Designing a minibinder against a TlpA family protein disulfide reductase

The surface covered by this binder is a patch of loops and helix on a TlpA family protein disulfide reductase from Reichenbachiellaceae. It includes part of the motif, with two cysteines, that such enzymes use to exchange disulfides. The binder was a helical minibinder of 69 residues. All structures and outcomes described here were computed, so they are predictions of binding rather than measurements.

Target sequence, possibly one domain of the protein: MKRVLLILLVTIAFYSKSEAQKTLPSIAIENLEGRRLSASQIEHDGPLVLNFWATWCKPCVQELTEIQDQYDDWIDETNVKVIAISIDDTRSANKVNGFATGRGWDFEIYLDKNSDLKRALNINNIPYTVLLNSSGEIVWRHAGYTPGDEEVLYEKLVKLAE

Starting binder sequence: DYLDELEEKLEGAKSREEAEERFFEFMREEFEEYREEGIPTAGDAAAFFRFYYHYFVKKYLPKLDAELQ

This is the structural model for those sequences.
Amino acid sequence: MKRVLLILLVTIAFYSKSEAQKTLPSIAIENLEGRRLSASQIEHDGPLVLNFWATWCKPCVQELTEIQDQYDDWIDETNVKVIAISIDDTRSANKVNGFATGRGWDFEIYLDKNSDLKRALNINNIPYTVLLNSSGEIVWRHAGYTPGDEEVLYEKLVKLAE
Amino acid sequence: DYLDELEEKLEGAKSREEAEERFFEFMREEFEEYREEGIPTAGDAAAFFRFYYHYFVKKYLPKLDAELQ
């Protein structure tokens, strides 16, 4: 009786833990040179921000421009890495590098040309922000952008860095 | 700044009704350009609209209402 109860309690605790958090899936993405990697292999030491965007998405571009203006300070204060995940398909993906360079963005940029990563994360529309802690666990999500939303993201980054 | 384009469209509006007409004309023009660049989902289109509409309602209309008082 006591051994069976202890086994059940341990089993319940194990299953509860395994469903508490999500991490980045093993989905192929590309760098700007066309080299494939798994999204789960993205390296980061501190918090990680994934920003899903496209060259045709004006709210996305406005958000990333506002983040860029503060990015050096965010890195210094929180050790954040911001990664811009483009969902531009094969018709527009070749514009992504020049588009970002022309805006002076310092973000690492990956291409999700088939929207496989977007879909695996259950993201329906852009802009979309996914925040991970330094352990690679997803801790916050935000759909859309209106001016000032980057201040909320900043507050979360500061908390994670504490 | 994309909100500057909206500001220019709205400049000189003399009434709330005129401002609304100019806002929706701006949105119509923007959605036509958006369609030429790709075919967004309904959710992407809603996020696009919400971005401009938030500014219009929260920032522009209060200023206009104060000026018309």
């Amino acid at each position: 009786m006591k051994r069976v109860l202890l086994i059940l309690l341990v089993t319940i605790a194990f299953y509860s833990k395994s469903e508490a958090q999500k991490t980045l899936p093993s989905i192929a993405i590309e760098n700007l040179e066309g080299r494939r990697l798994s999204a789960s292999q993205i390296e980061h030491d501190g918090p990680l921000v994934l920003n899903f965007w496209a060259t045709w998405c004006k709210p996305c571009v406005q958000e990333l421009t506002e983040i860029q203006d503060q990015y050096d300070d965010w890195i210094d204060e929180t050790n954040v890495k911001v990664i811009a995940i483009s969902i531009d398909d094969t018709r527009s993906a070749n514009k992504v590098n020049g588009f970002a360079t022309g805006r002076g963005w310092d973000f690492e940029i990956y291409l999700d040309k088939n929207s496989d990563l977007k879909r695996a994360l259950n993201i329906n529309n852009i802009p979309y922000t996914v925040l991970l802690n330094s352990s690679g666990e997803i801790v916050w999500r935000h759909a859309g952008y209106t001016p000032g939303d980057e201040e909320v993201l900043y507050e979360k980054l500061v908390k994670l860095a504490e | 700044d994309y909100l500057d384009e909206l500001e220019e469209k709205l400049e000189g509006a003399k009434s709330r009704e005129e401002a609304e007409e100019r806002f929706f004309e701006f949105m119509r023009e923007e959605f036509e350009e958006y369609r030429e660049e790709g075919i967004p989902t309904a959710g992407d289109a809603a996020a696009f609209f919400r971005f401009y509409y938030h500014y219009f309602v929260k920032k522009y209309l209060p200023k206009l209402d104060a000026e018309l008082q």

On the target, the patch comprised the stretch from W56 to Q62, the nearby helical residues E66 and R103, and two loops, N125 to P127 and G144 to P147. A script chose the mutations, all in the binder, and each trial was made from and compared with the best design so far. Below, the residues being contacted always belong to the target.

Trial 1 made F48Y and F51M in helix 3. F48 had packed on K58 and P59, and F51 on P59, Q62, Y145 and P147. The binder's predicted grip was loosened, and the starting design was kept. No reliable pose emerged. The added hydroxyl or the lost ring could each have disturbed the packing around P59, and this trial could not separate them.

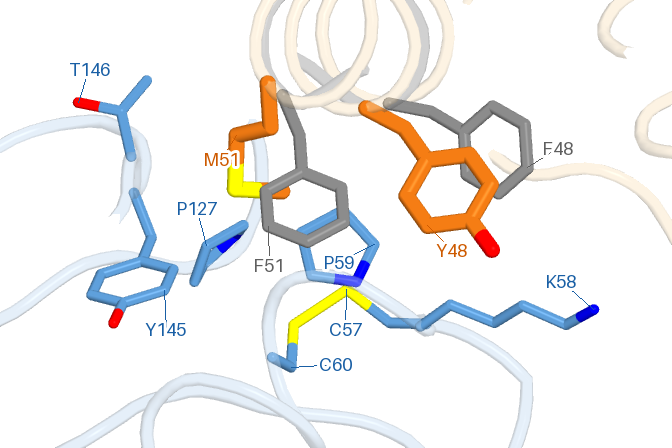
Binder mutations F48Y and F51M on the earlier pose near target K58, P59 and Y145, with old side chains gray, new ones orange and target residues blue. Each close-up shows one of several predicted models, with close polar atoms joined by dashes; the text counts only contacts that most of the models share.

Trial 2 made F51A alone, removing the ring that lay against P59, Q62, Y145 and P147. This strongly disfavored predicted binding and was dropped. The model could not place the variant with confidence. A methyl group was probably too small to bridge the target's helix and loop.

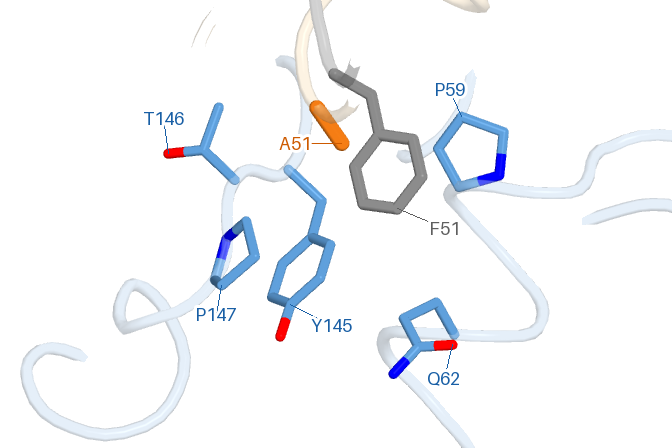
F51A on the earlier pose, with target P59, Q62, Y145 and P147.

Trial 3 combined E37K in helix 2 with D44N in helix 3. E37 had packed on W56, while D44 had packed on N125 and hydrogen bonded to the backbone of I126. The predicted outcome was an improvement, and both mutations were carried forward. K37 had no lasting contact, but N44 kept those of the aspartate. The binder's G43 gained a backbone hydrogen bond to N125, F48 traded K58 for W56 and C57, and Y34 stopped packing on W56. A neutral amide may be easier to bury against a backbone than a carboxylate, although neither mutation was tested alone.

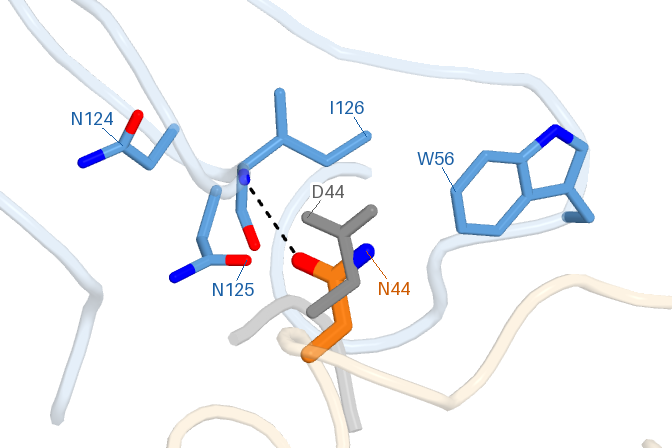
D44N with target W56, N125 and I126.

Trial 4 made E33Q, Y34I and F51V. E33 had formed a salt bridge with K58, Y34 had grazed that lysine, and F51 still lay on P59, Q62, Y145 and P147. Together they made for a much worse predicted binder, which was discarded without a dependable pose. Valine may have been too short at 51, as alanine seemed to be, but the lost charge or tyrosine could also have mattered.

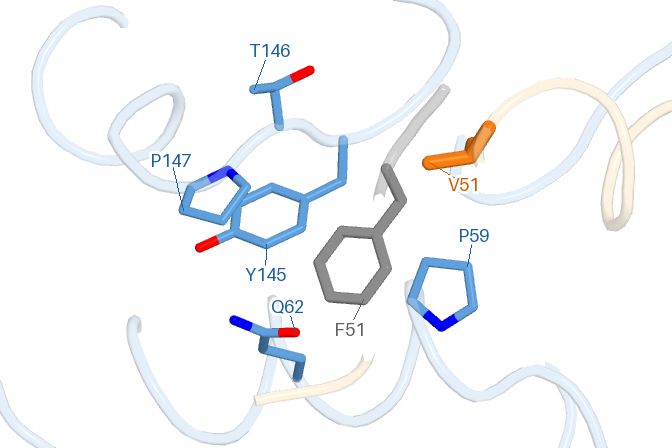
F51V with target P59, Q62, Y145 and P147.

Trial 5 altered helix 3 by F48Q and H54N. F48 had covered W56, C57 and P59, and H54 had rested on T146. The modelled hold on the target weakened, so neither was kept. Q48 retained only P59, and N54 hydrogen bonded to T146. Elsewhere, the binder's D1 bonded to Q62 and N44 reached W56, while G43 lost its bond to N125. The new hydrogen bonds perhaps failed to pay for replacing two rings with polar amides.

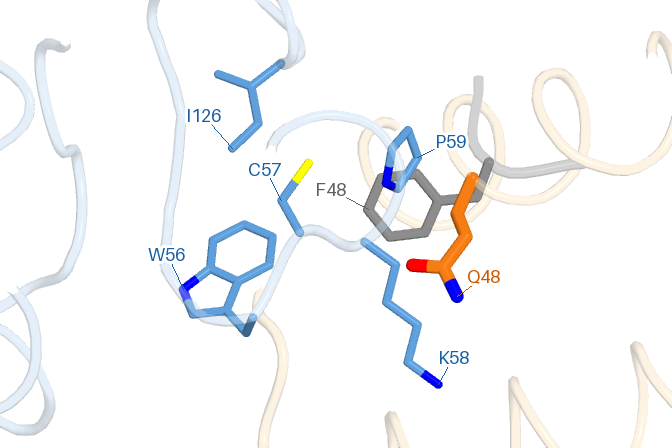
F48Q with target W56, C57 and P59.

Trial 6 applied Y2F, L3F and E33R. In helix 1, Y2 had packed on K58 and V61 and hydrogen bonded to R103 and, through its backbone, to Q62, while L3 had brushed P147. E33 had paired with K58. The set was predicted to disfavor binding heavily and was rejected. With no trustworthy pose, the cause remained uncertain. Arginine would be expected to repel the lysine that glutamate had attracted, and phenylalanine lacks tyrosine's hydrogen-bonding hydroxyl.

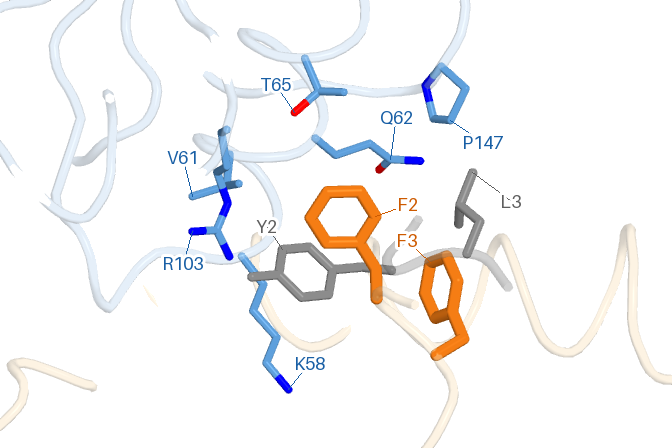
Y2F and L3F with target K58, V61, Q62, R103 and P147.

Trial 7 made A47N and E67A in helix 3. A47 had only just reached I126, and E67 had no persistent contact. The computed result was a gain in engagement, and this became the best design so far. N47 hydrogen bonded to the backbone of I126 and packed on G144, and the binder's R50 settled on T146. A67 stayed clear of the target. The asparagine was the likelier cause, since an amide can satisfy exposed backbone groups as alanine cannot, but it was not isolated.

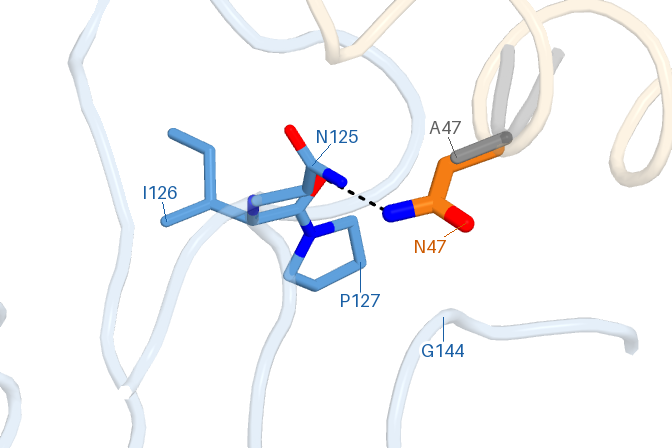
A47N with target I126, P127 and G144.

Trial 8 paired E5D in helix 1 with G43V in helix 3. E5 had formed a salt bridge with K58, and the backbone of G43 had bonded to N125. The pair made for a far worse binder in the prediction and was set aside. Its position on the target was unresolved. The shorter acid may have missed the lysine, or valine may have crowded a close approach that glycine allowed.

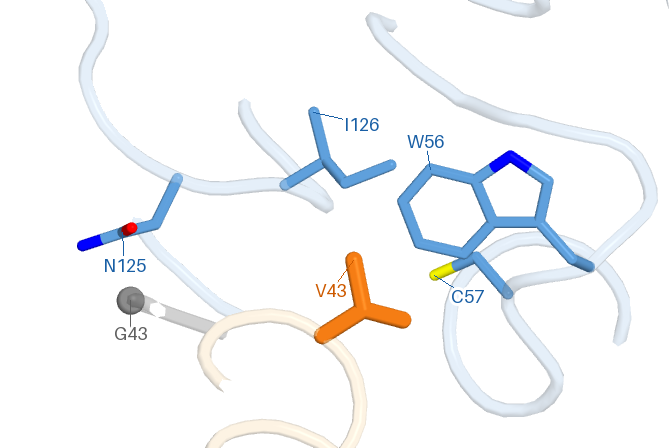
G43V on the earlier pose, with target W56, N125 and I126.

Trial 9 changed the loop between helices 2 and 3 by I39L and P40S. Both original residues had packed on W56. The predicted grip loosened sharply, and the original loop stayed. No convincing complex was obtained. Serine would make the loop more flexible and less hydrophobic, and leucine branches differently from isoleucine, so either might have spoiled the fit to the tryptophan.

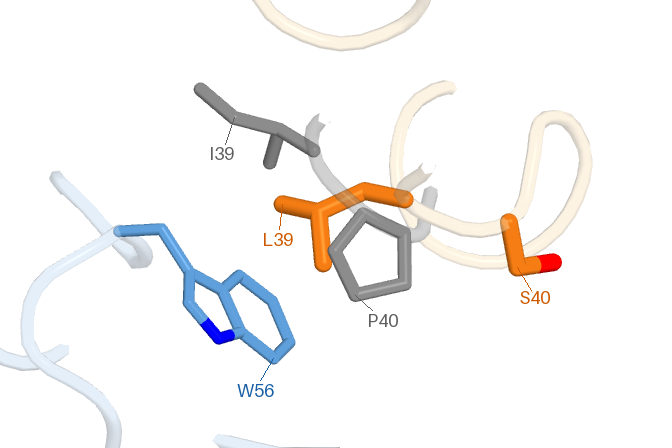
I39L and P40S on the earlier pose, with target W56.

Trial 10 introduced Y2K, F48E and Y52D. Y2 had contacted K58, V61 and Q62, F48 had packed on W56, C57 and P59, and Y52 in helix 3 had skimmed K58. Predicted binding was strongly disfavored, and none was retained. The variant had no settled pose. Three aromatic side chains had become charged ones, which probably cost packing and were hard to bury.

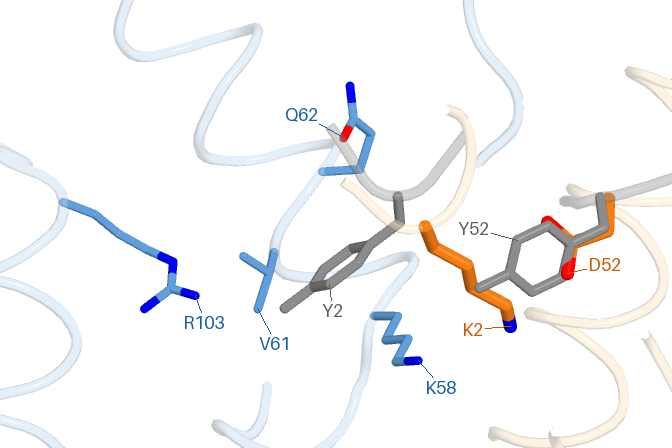
Y2K and Y52D on the earlier pose, with target K58, V61, Q62 and R103.

Trial 11 tested Y52D by itself, at a position whose only contact had been that light touch on K58. The outcome was a large predicted loss, again without a reliable pose, and the tyrosine stayed. This mutation alone could therefore account for trial 10. So slight a contact did not explain the loss. The ring may have supported the binder's own fold, and aspartate is also a poor helix former.

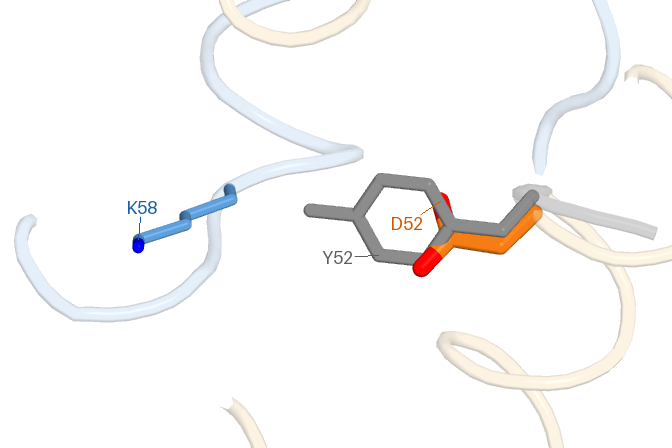
Y52D with target K58.

Trial 12 made F48M alone, replacing the ring that sat on W56, C57 and P59. This made for a better predicted binder and was carried forward. M48 packed only on P59, but other binder residues adjusted: E33 regained a salt bridge with K58 that had lapsed, T41 hydrogen bonded to N125, and N44 packed on W56. The contacts of P40 with W56, G43 with N125 and R50 with T146 faded. A flexible hydrophobic chain may have let the binder seat better. Glutamine had also kept P59, so its polarity, or the accompanying H54N, might explain the different result in trial 5.

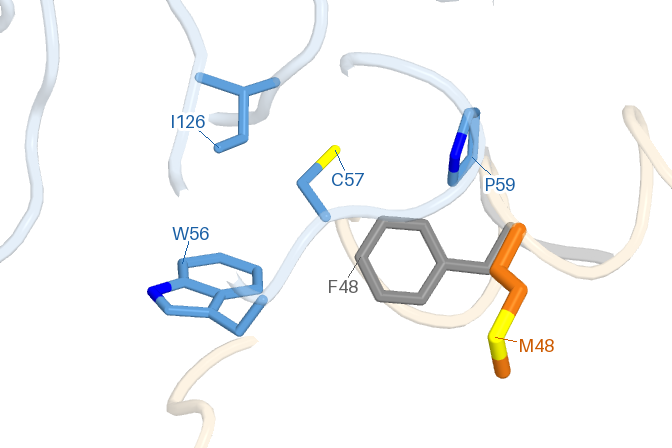
F48M with target W56, C57 and P59.

Trial 13 altered helix 3 by N47T and F51N. N47 had bonded to the backbone of I126, and F51 had packed on P59, Q62, Y145 and P147. The computed grip became much looser, and both mutations were dropped. No pose could be trusted. Threonine may have been too short to reach the backbone, and asparagine too small and polar for the surface under 51.

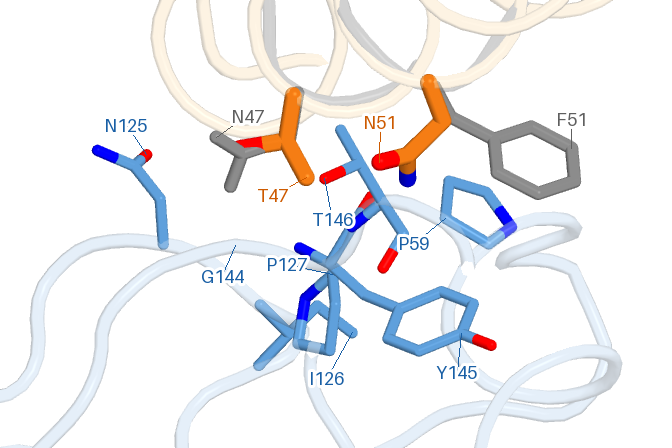
N47T and F51N on the earlier pose, with target P59, I126 and Y145.

Trial 14 made R50N, F51M and A67E, the last restoring the original glutamate. R50 had been only marginally in contact with T146, F51 had held its four partners, and A67 had no stable contact. The combination favored predicted binding and became the best design so far. M51 kept P59, Q62 and Y145 but not P147, N50 just grazed T146, and E67 remained away from the target. The binder's L3 now packed on Q62, and Y34 hydrogen bonded to the backbones of W56 and K58. Methionine was apparently long and hydrophobic enough for this site, though the gain belonged to the set. Its poorer showing in trial 1 may have reflected F48Y or the different surrounding sequence.

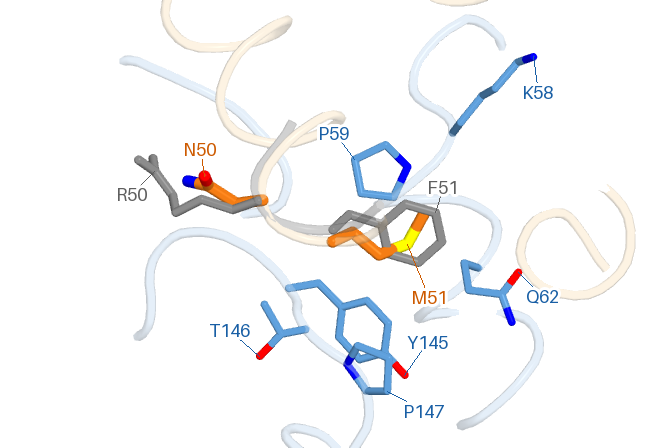
F51M and R50N with target P59, Q62, Y145 and T146.

Trial 15 made E30S in helix 2, where the glutamate had both packed on K58 and formed a salt bridge with it. The effect on modelled engagement was a large loss, and E30 was kept. The variant could not be placed reliably. Serine has neither the charge nor the reach of glutamate, and the binder's remaining acids apparently could not compensate.

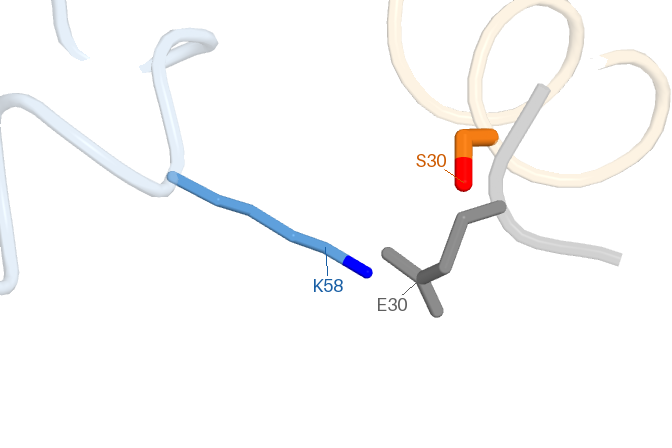
E30S with target K58.

Trial 16 made H54I in helix 3, where histidine had packed on T146 and P147. It made for a much poorer predicted binder and was rejected. There was no credible pose to inspect. Since asparagine here had also been part of a weaker variant, the flat ring may fit this loop better than either a branched hydrocarbon or a small amide.

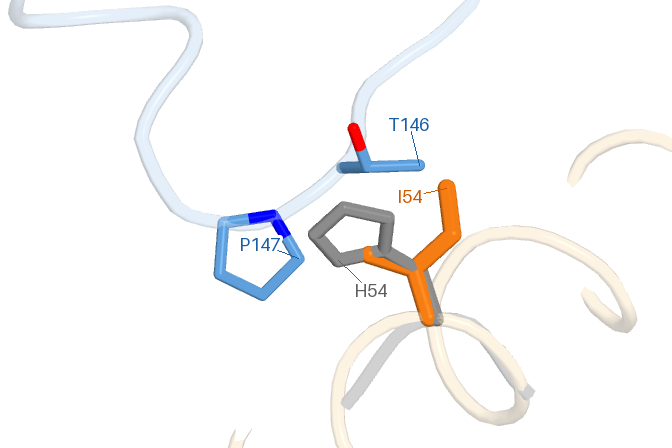
H54I on the earlier pose, with target T146 and P147.

Trial 17 altered the binder by D1S, Y34W and G43S. The terminal D1 had hydrogen bonded to Q62 while lying near the like charge of E66, Y34 had bonded to the backbones of W56 and K58, and G43 had lightly touched N125. The predicted hold was greatly weakened, and the variant, lacking a secure pose, was discarded. Tryptophan probably could not reproduce the tyrosine's bonds, and position 43 may have had no room for a side chain, but the effects were not separated.

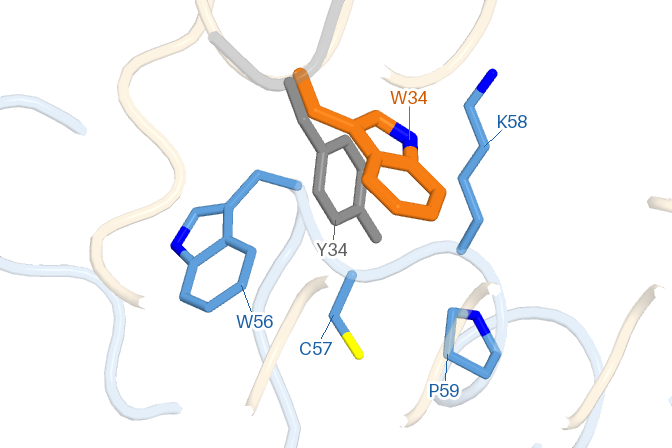
Y34W on the earlier pose, with target W56, K58 and P59.

The best design overall came from trial 14, carrying E37K, D44N, A47N, F48M, R50N and F51M. Its interface was modelled with confidence, and it was predicted to bind far better than the start.

Final binder sequence: DYLDELEEKLEGAKSREEAEERFFEFMREEFEEYREKGIPTAGNAANMFNMYYHYFVKKYLPKLDAELQ

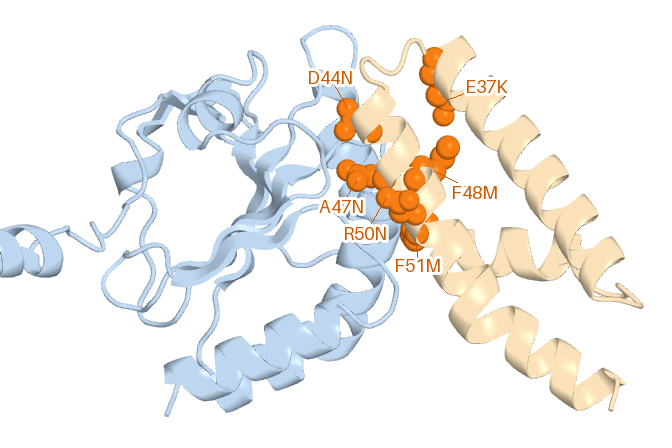
The final complex, with the target pale blue, the binder pale orange and side chains that differ from the start as orange spheres.

Against this target, the predictions favored long hydrophobic side chains at binder positions 48 and 51, over the target's P59. Methionine outdid phenylalanine at 48 and was accommodated at 51, whereas every variant with a short side chain at 51 fared much worse. They favored glutamate facing the target's K58, most clearly at 30 and probably at 33, and asparagines at 44 and 47 to hydrogen bond with the backbone of I126. They also favored keeping H54 against T146 and P147, and Y52 despite its slight contact.

On evidence from combined mutations only, the predictions supported retaining Y2 against K58 and V61, Y34 beside the backbone of W56 and K58, the I39 and P40 loop near W56, and glycine at 43. The changes they argued against were shrinking the central hydrophobic side chains, removing or reversing the negative charge around K58, and putting an acid in place of the ring at 52.